# Design review: a minibinder against a polyketide cyclase / dehydrase protein

The target is a polyketide cyclase / dehydrase and lipid transport protein from Actinomycetota, or possibly one domain of it.

Target sequence: MRLVLRTEVDIAAPPEDVWQHLIDLRAYRAWNPFITEAAGNVAVGERLTIRVQAGDRASTLRPTVTVADPGRVFEWIGQIGIPGLFSGRHRFELAPNGTGCRLVHSETFHGLLVRPLRRSLETATRAGFEAMNDALAHRVLVQRAA

Starting binder sequence: MSKEQKRAFIAGALIYAVAAANGGDFDDDEFQKDINKYFAKYPPAKDAYNALKGSGKTPEEILEEALELLEEQ

All structures and binding outcomes described here are computed predictions, not measurements.

## Helix 1 and the loop that follows

Round 1 makes N22->M in the starting binder, the first parent. Binder N22 rests against target P116 and hydrogen-bonds to its backbone. The mutation is predicted to be harmless, but with no gain the parent stays. Methionine keeps the contact with the proline and gives up the hydrogen bond, which suggests that this bond adds little.

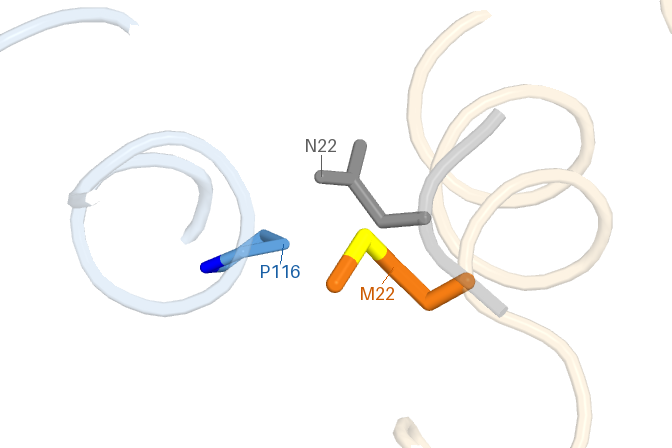
N22->M beside target P116, with the old side chain in gray, the new one in orange and the target in blue. Throughout, dashed lines are the polar contacts of just the one model drawn; a bond that most other predictions lack is treated as absent in the text.

Round 2 tries A11->L/D25->R. Binder A11 sits against target I82, and binder D25 forms a salt bridge with target R119. The pair comes out far behind in the prediction and is dropped. The binder can no longer be placed reliably, so there are no new contacts to read. Leucine may crowd a spot sized for alanine, and arginine would put one positive charge near another. Either could be responsible.

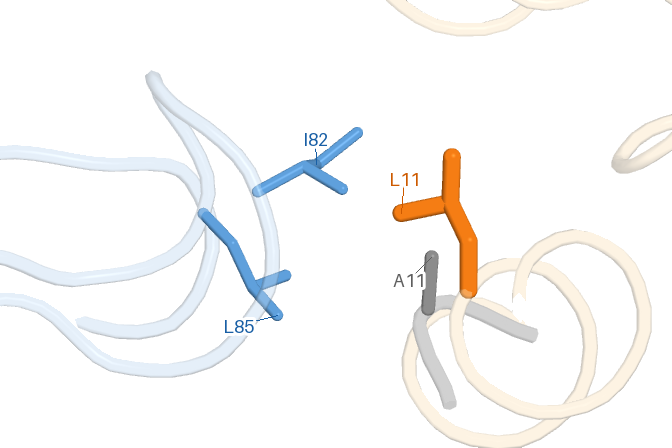
A11->L with target I82 and L85.

## Helix 4 and the contacts around target I80 and I82

In round 3, E60->L/L67->E changes two helix 4 residues that only graze target R57. The design ranks lower than the parent and is set aside. Neither new side chain holds a contact, so the glutamate finds no lasting salt bridge with the arginine. Binder N22 also loses its hydrogen bond, but round 1 makes that a weak explanation, and the contacts leave the cause open.

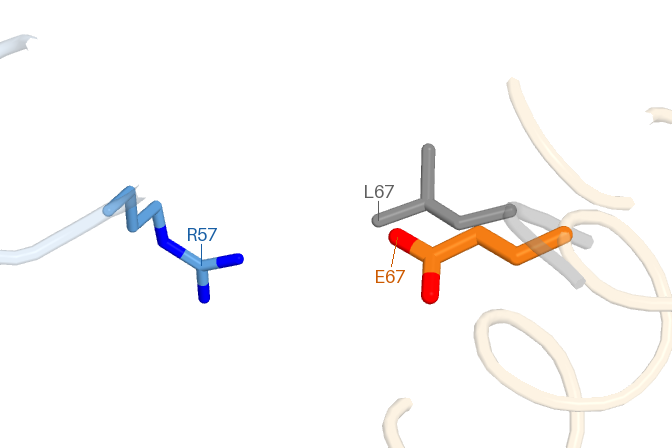
L67->E with target R57.

Round 4 makes I10->Y/F26->L. Binder I10 lies against target I82, while the ring of binder F26 covers target R115 and P116. The change is computed to be unfavorable, and the parent stands. Neither replacement keeps a steady hold on the target. Elsewhere, binder Y38 trades its hydrogen bond to the backbone of target P83 for contact with I82, and binder L70 leaves target I80. The lost packing probably outweighs the new contacts, though the cost cannot be assigned to either mutation.

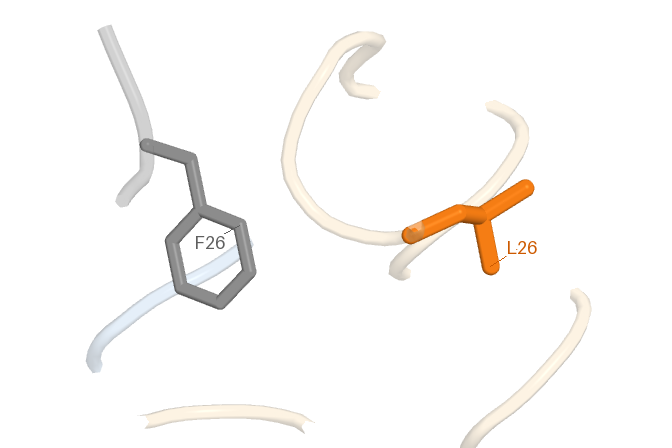
F26->L, with the old binder laid onto the new pose and no target residue near enough to draw.

Round 5 returns to helix 4 with L67->F/L70->H. Binder L67 brushes target R57, and binder L70 leans on target I80. This pair is predicted to be harmful and is not kept. The phenylalanine reaches target S59, and the histidine meets target L61 and I80. Binder I10 loses target I82, and hydrogen bonds from binder Y38 and Y42 rearrange along that target loop. The larger rings may shift how the binder sits, so new contacts need not mean a better fit.

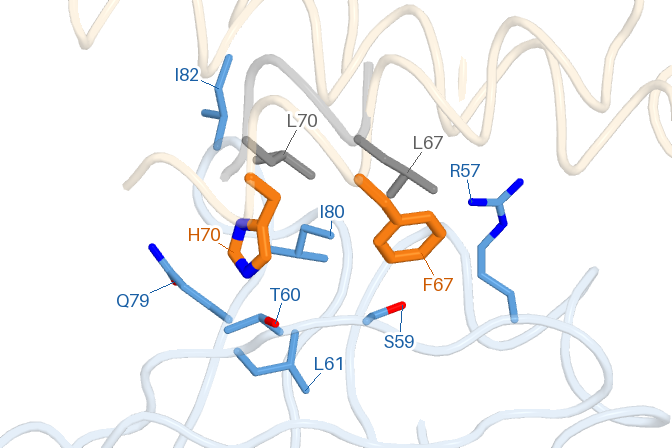
L67->F/L70->H among target R57, S59, L61, I80 and their neighbors.

## Helix 2 and the ends of the chain

Round 6 makes F31->Y/L70->V. Binder F31, on helix 2, nestles against target L112, R115 and P116, and binder L70 touches target I80. The design comes out ahead in the prediction and becomes the parent. The tyrosine keeps the old ring's contacts, adds target M1 and hydrogen-bonds to the backbone of target L112, while the valine still reaches I80. Adding a hydroxyl without sacrificing aromatic packing is a plausible source of the gain, but neither mutation is tested alone.

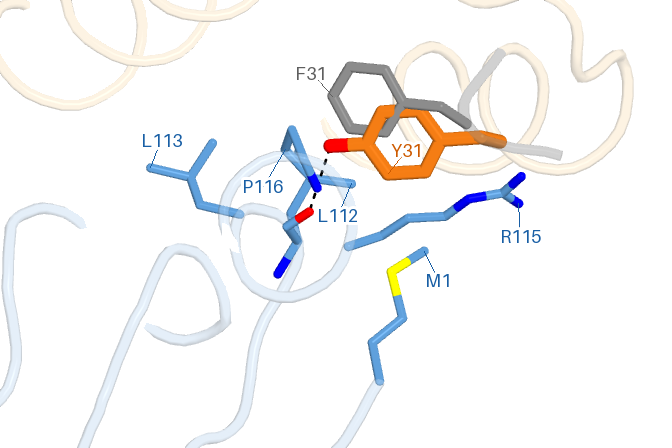
F31->Y with target M1, L112, L113, R115 and P116.

Round 7 tries A11->F/Y31->F. In this parent, binder A11 touches target I82 and L85, and binder Y31 has the packing and hydrogen bond just described. The variant ranks far lower and is discarded, with no dependable bound structure. Phenylalanine at binder position 31 is compatible with a defined interface in the starting design, so suspicion falls on position 11. As in round 2, a bulky side chain there may keep helix 1 from settling against the target.

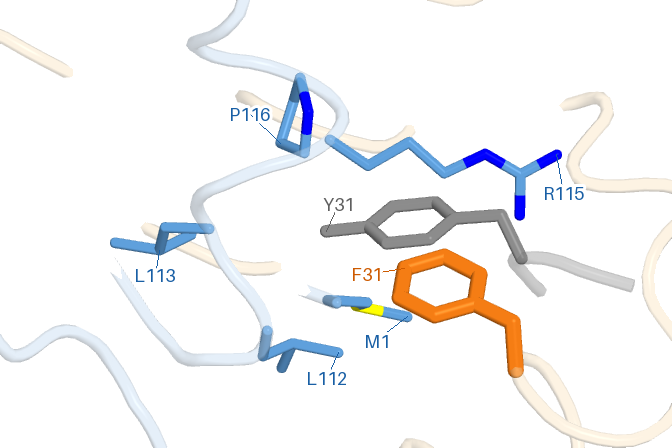
Y31->F with target M1, L112, L113, R115 and P116.

Round 8 alters both ends of the binder with R7->G/Q73->S. R7 lies against target G81, and the backbone of Q73 hydrogen-bonds to target R47. The prediction is about level, so the parent is retained. Glycine only skims target G81 and I82, while serine keeps the hydrogen bond, as expected of one made by the main chain. Neither original side chain appears essential.

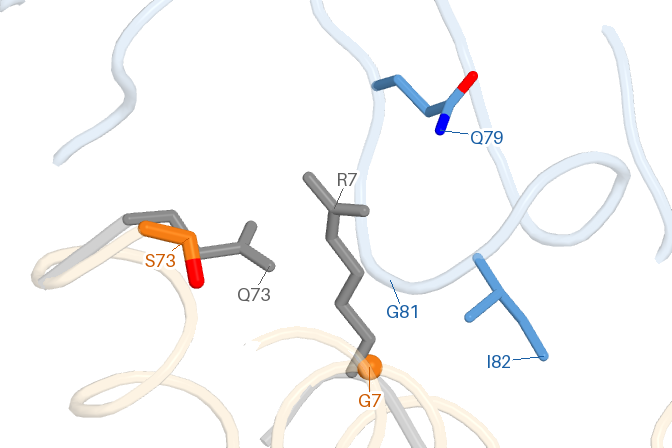
R7->G/Q73->S with target Q79, G81 and I82.

Round 9 replaces two binder tyrosines through Y31->F/Y42->L. Y31 bonds to the backbone of target L112 and packs around it, while Y42, in a loop, rests on target I82 and bonds to the backbone of P83. The combination is computed to be strongly unfavorable and is left behind. Both hydrogen bonds disappear. The phenylalanine holds only target L112 and P116, the leucine holds I82, and helix 1 loses touch with target G81. At least one of these tyrosines probably helps seat the binder.

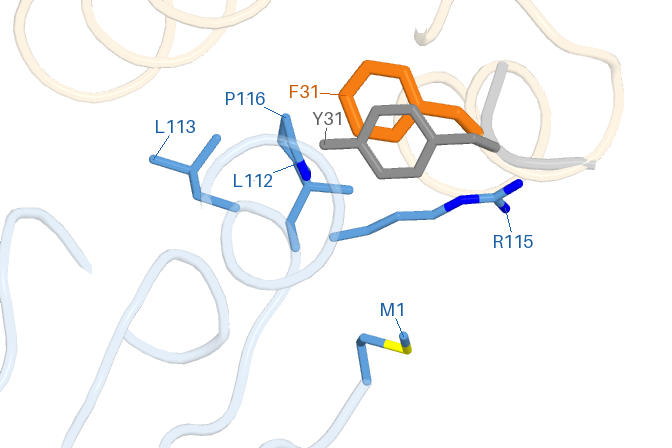
Y31->F beside target M1, L112, L113, R115 and P116.

In round 10, Y31->K/E71->D changes the same helix 2 tyrosine along with binder E71, which lies against target T60. The result falls far behind in the prediction, and the parent stays. Lysine touches only target R115. The aspartate keeps T60, hydrogen-bonds to its backbone and gains a salt bridge with target R51. The likelier cost is therefore at binder position 31, where a flexible positive side chain replaces a ring beside a leucine, a proline and an arginine.

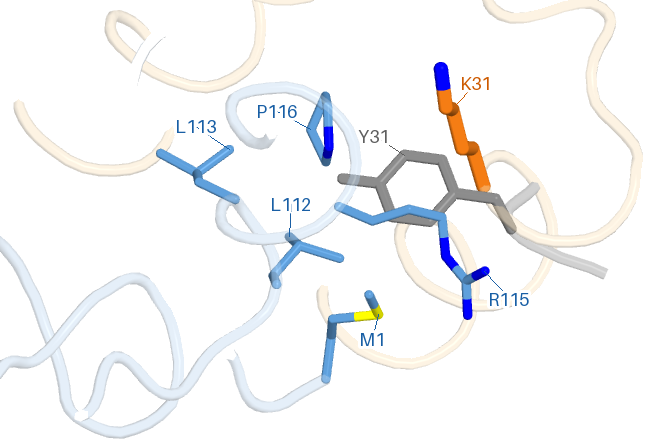
Y31->K with target M1, L112, L113, R115 and P116.

## Along helix 1 and its neighbors

Round 11 makes the single mutation A21->L, at a helix 1 position with no lasting target contact. It is predicted to be helpful and is carried forward. The leucine itself only grazes target R57, but binder V18 regains target L117 and binder F26 picks up target R115 as binder D28 lets go of it. The gain belongs to this mutation, although its direct contact hardly explains it. Leucine may steady the helix or adjust how it lies.

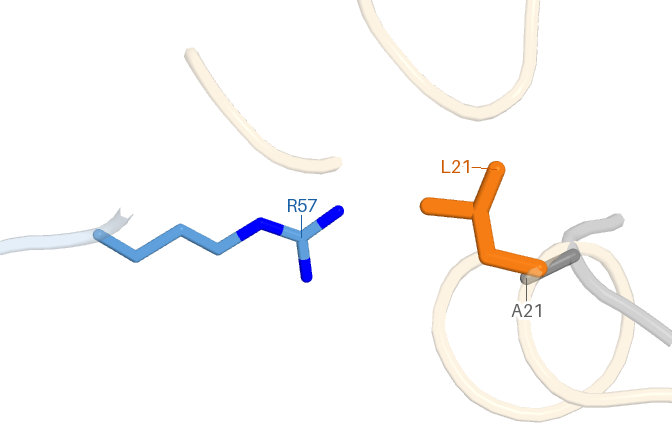
A21->L with target R57.

Round 12 tries L14->H/I35->V. Binder L14 sits against target L113, and binder I35 against target L112. The design ranks lower and is not adopted. Both contacts survive, and the histidine also reaches target I80, so no lost contact accounts for the result. A polar ring may be a poor substitute for leucine among these hydrophobic side chains, though the smaller valine could contribute.

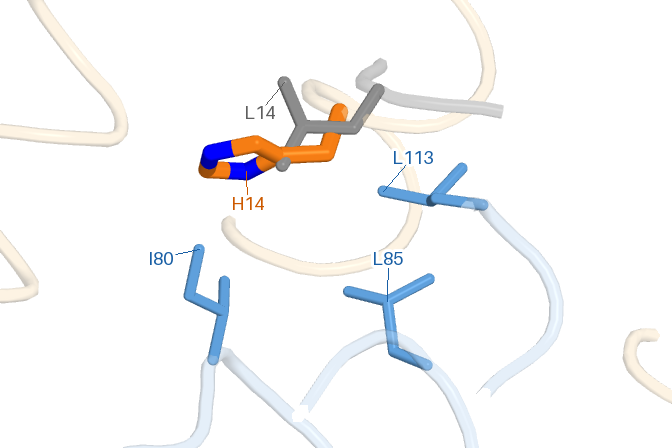
L14->H with target I80, L85 and L113.

Round 13 makes A19->V/F26->T. Binder A19 is in marginal contact with target P116, and binder F26 covers target R115 and P116. The pair is computed to be favorable and becomes the parent. Valine remains at the fringe of the proline, and threonine still lies against it. The backbone of binder D25 now hydrogen-bonds to target R115, and binder Y42 bonds to the backbone of target P83, while binder L63 eases off target R57. A smaller residue at position 26 may let the loop approach R115, but the valine could share the credit.

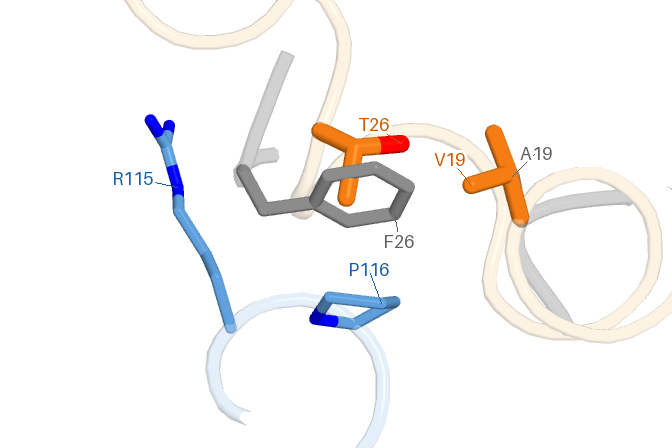
A19->V/F26->T with target R115 and P116.

Round 14 introduces I15->T/L63->Y. Binder I15 fits against target L85 and L112, while binder L63, on helix 4, just reaches target R57. The mutations are predicted to be very harmful and are dropped. No trustworthy pose emerges. The cause could be a polar residue in a hydrophobic patch, a large ring on helix 4, or both.

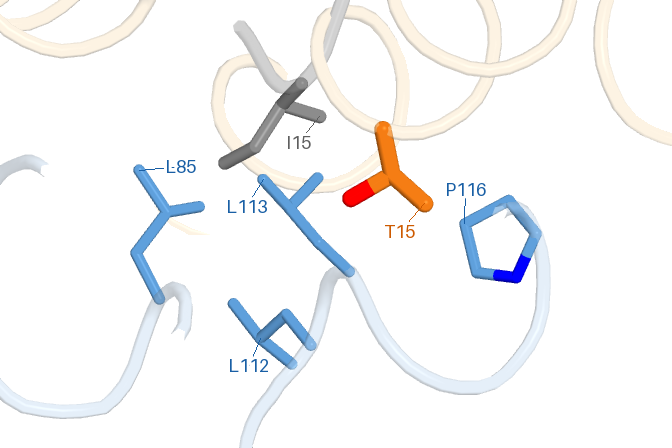
I15->T with target L85, L112, L113 and P116.

Round 15 gives the same threonine a different partner, in I15->T/D34->E. Binder I15 again starts against target L85 and L112, and binder D34 lightly touches L112. This design ranks about even with the parent, which stays. Threonine makes only glancing contact with target L85, L112 and L113, and glutamate reaches target M1. Unless the glutamate is compensating, position 15 tolerates threonine, which points to L63->Y, alone or in combination, as the trouble in round 14.

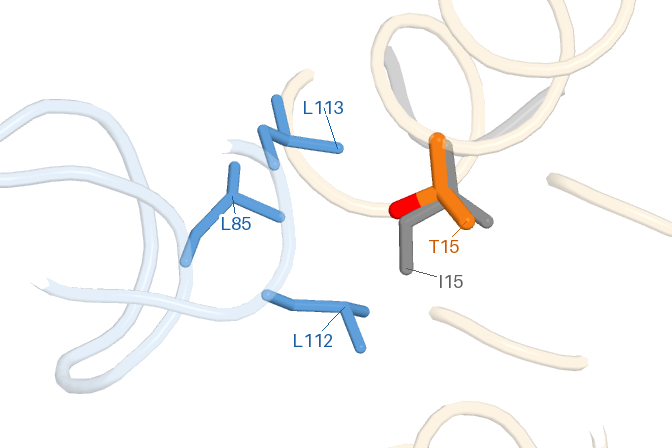
I15->T with target L85, L112 and L113.

## The contact faces of helices 4 and 2

Round 16 tests V70->H alone. In the current parent, binder V70 only skirts target T60, L61 and I80. The mutation is computed to be neutral, and valine is kept. Histidine settles against I80 without evident benefit. Position 70 thus looks permissive, which hints that L67->F is the liability in round 5 and F31->Y the asset in round 6, although the parents differ.

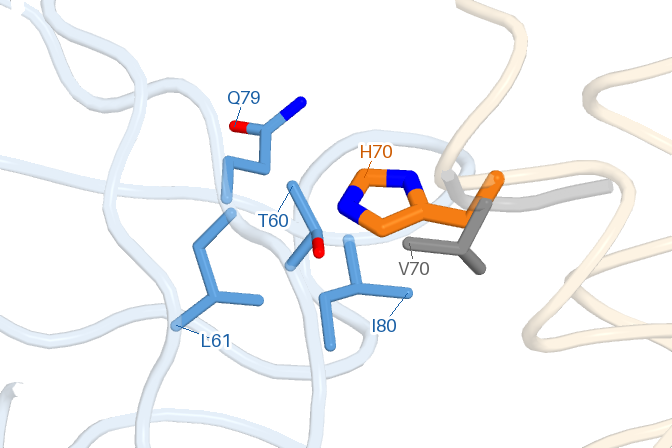
V70->H with target T60, L61, Q79 and I80.

Round 17 makes I35->A/L67->M. Binder I35 rests on target L112, and binder L67 brushes target R57. The pair comes out neither ahead nor behind in the prediction, so the parent is unchanged. Alanine still meets L112, methionine lies along R57, and binder E71 gains a hydrogen bond to the backbone of target T60. Tolerance of alanine here makes L14->H the likelier problem in round 12. Binder Y31 loses its hydrogen bond at no net cost, so that bond is either dispensable or offset by the new contacts.

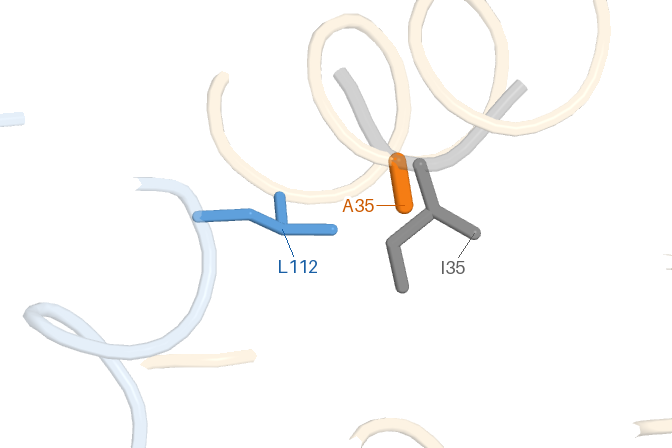
I35->A with target L112.

## The whole interface

The best design is the parent from round 13, which carries A19->V/A21->L/F26->T/F31->Y/L70->V. It ranks far higher than the starting binder, and its interface is predicted with confidence.

Final binder sequence: MSKEQKRAFIAGALIYAVVALNGGDTDDDEYQKDINKYFAKYPPAKDAYNALKGSGKTPEEILEEALELVEEQ

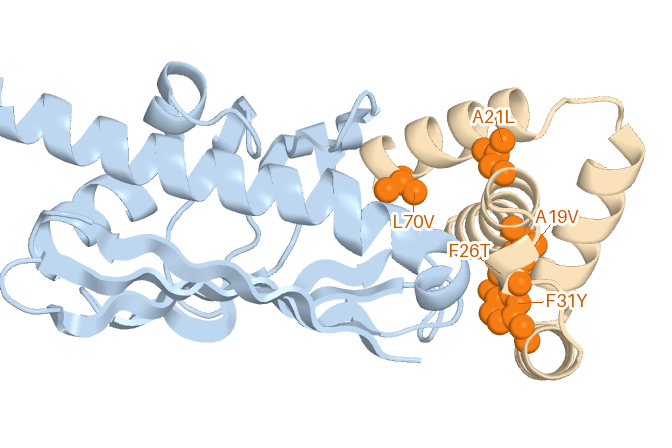
The final complex, with the target in pale blue, the binder in pale orange and the side chains that differ from the start as orange spheres.

The predictions favor a binder that covers two largely hydrophobic stretches of the target, the loop from I82 to L85 and the segment from L112 to L117. Binder helix 1 spans them with A11, L14, I15 and V18. Alanine appears best at position 11 and a hydrophobic side chain at 14, while 15 can accept threonine, at least alongside D34->E.

Binder tyrosines at 31, 38 and 42 combine ring packing with hydrogen bonds to the target backbone. The case is strongest for Y31, although it always changes together with another residue. Y42 is replaced only in a pair, and Y38 is untested. At the rim, binder D25 and D28 offer acidic partners to target R119 and R115. The predictions also favor leucine at binder position 21, and valine at 19 together with threonine at 26. Binder positions 7, 22, 35, 70 and 73 appear to leave room for variation.

The changes to avoid, all inferred from paired mutations, are bulk at binder position 11, histidine at 14, positive charge at 25 or 31, aromatic rings at 63 or 67, and the loss of Y31 and Y42 together.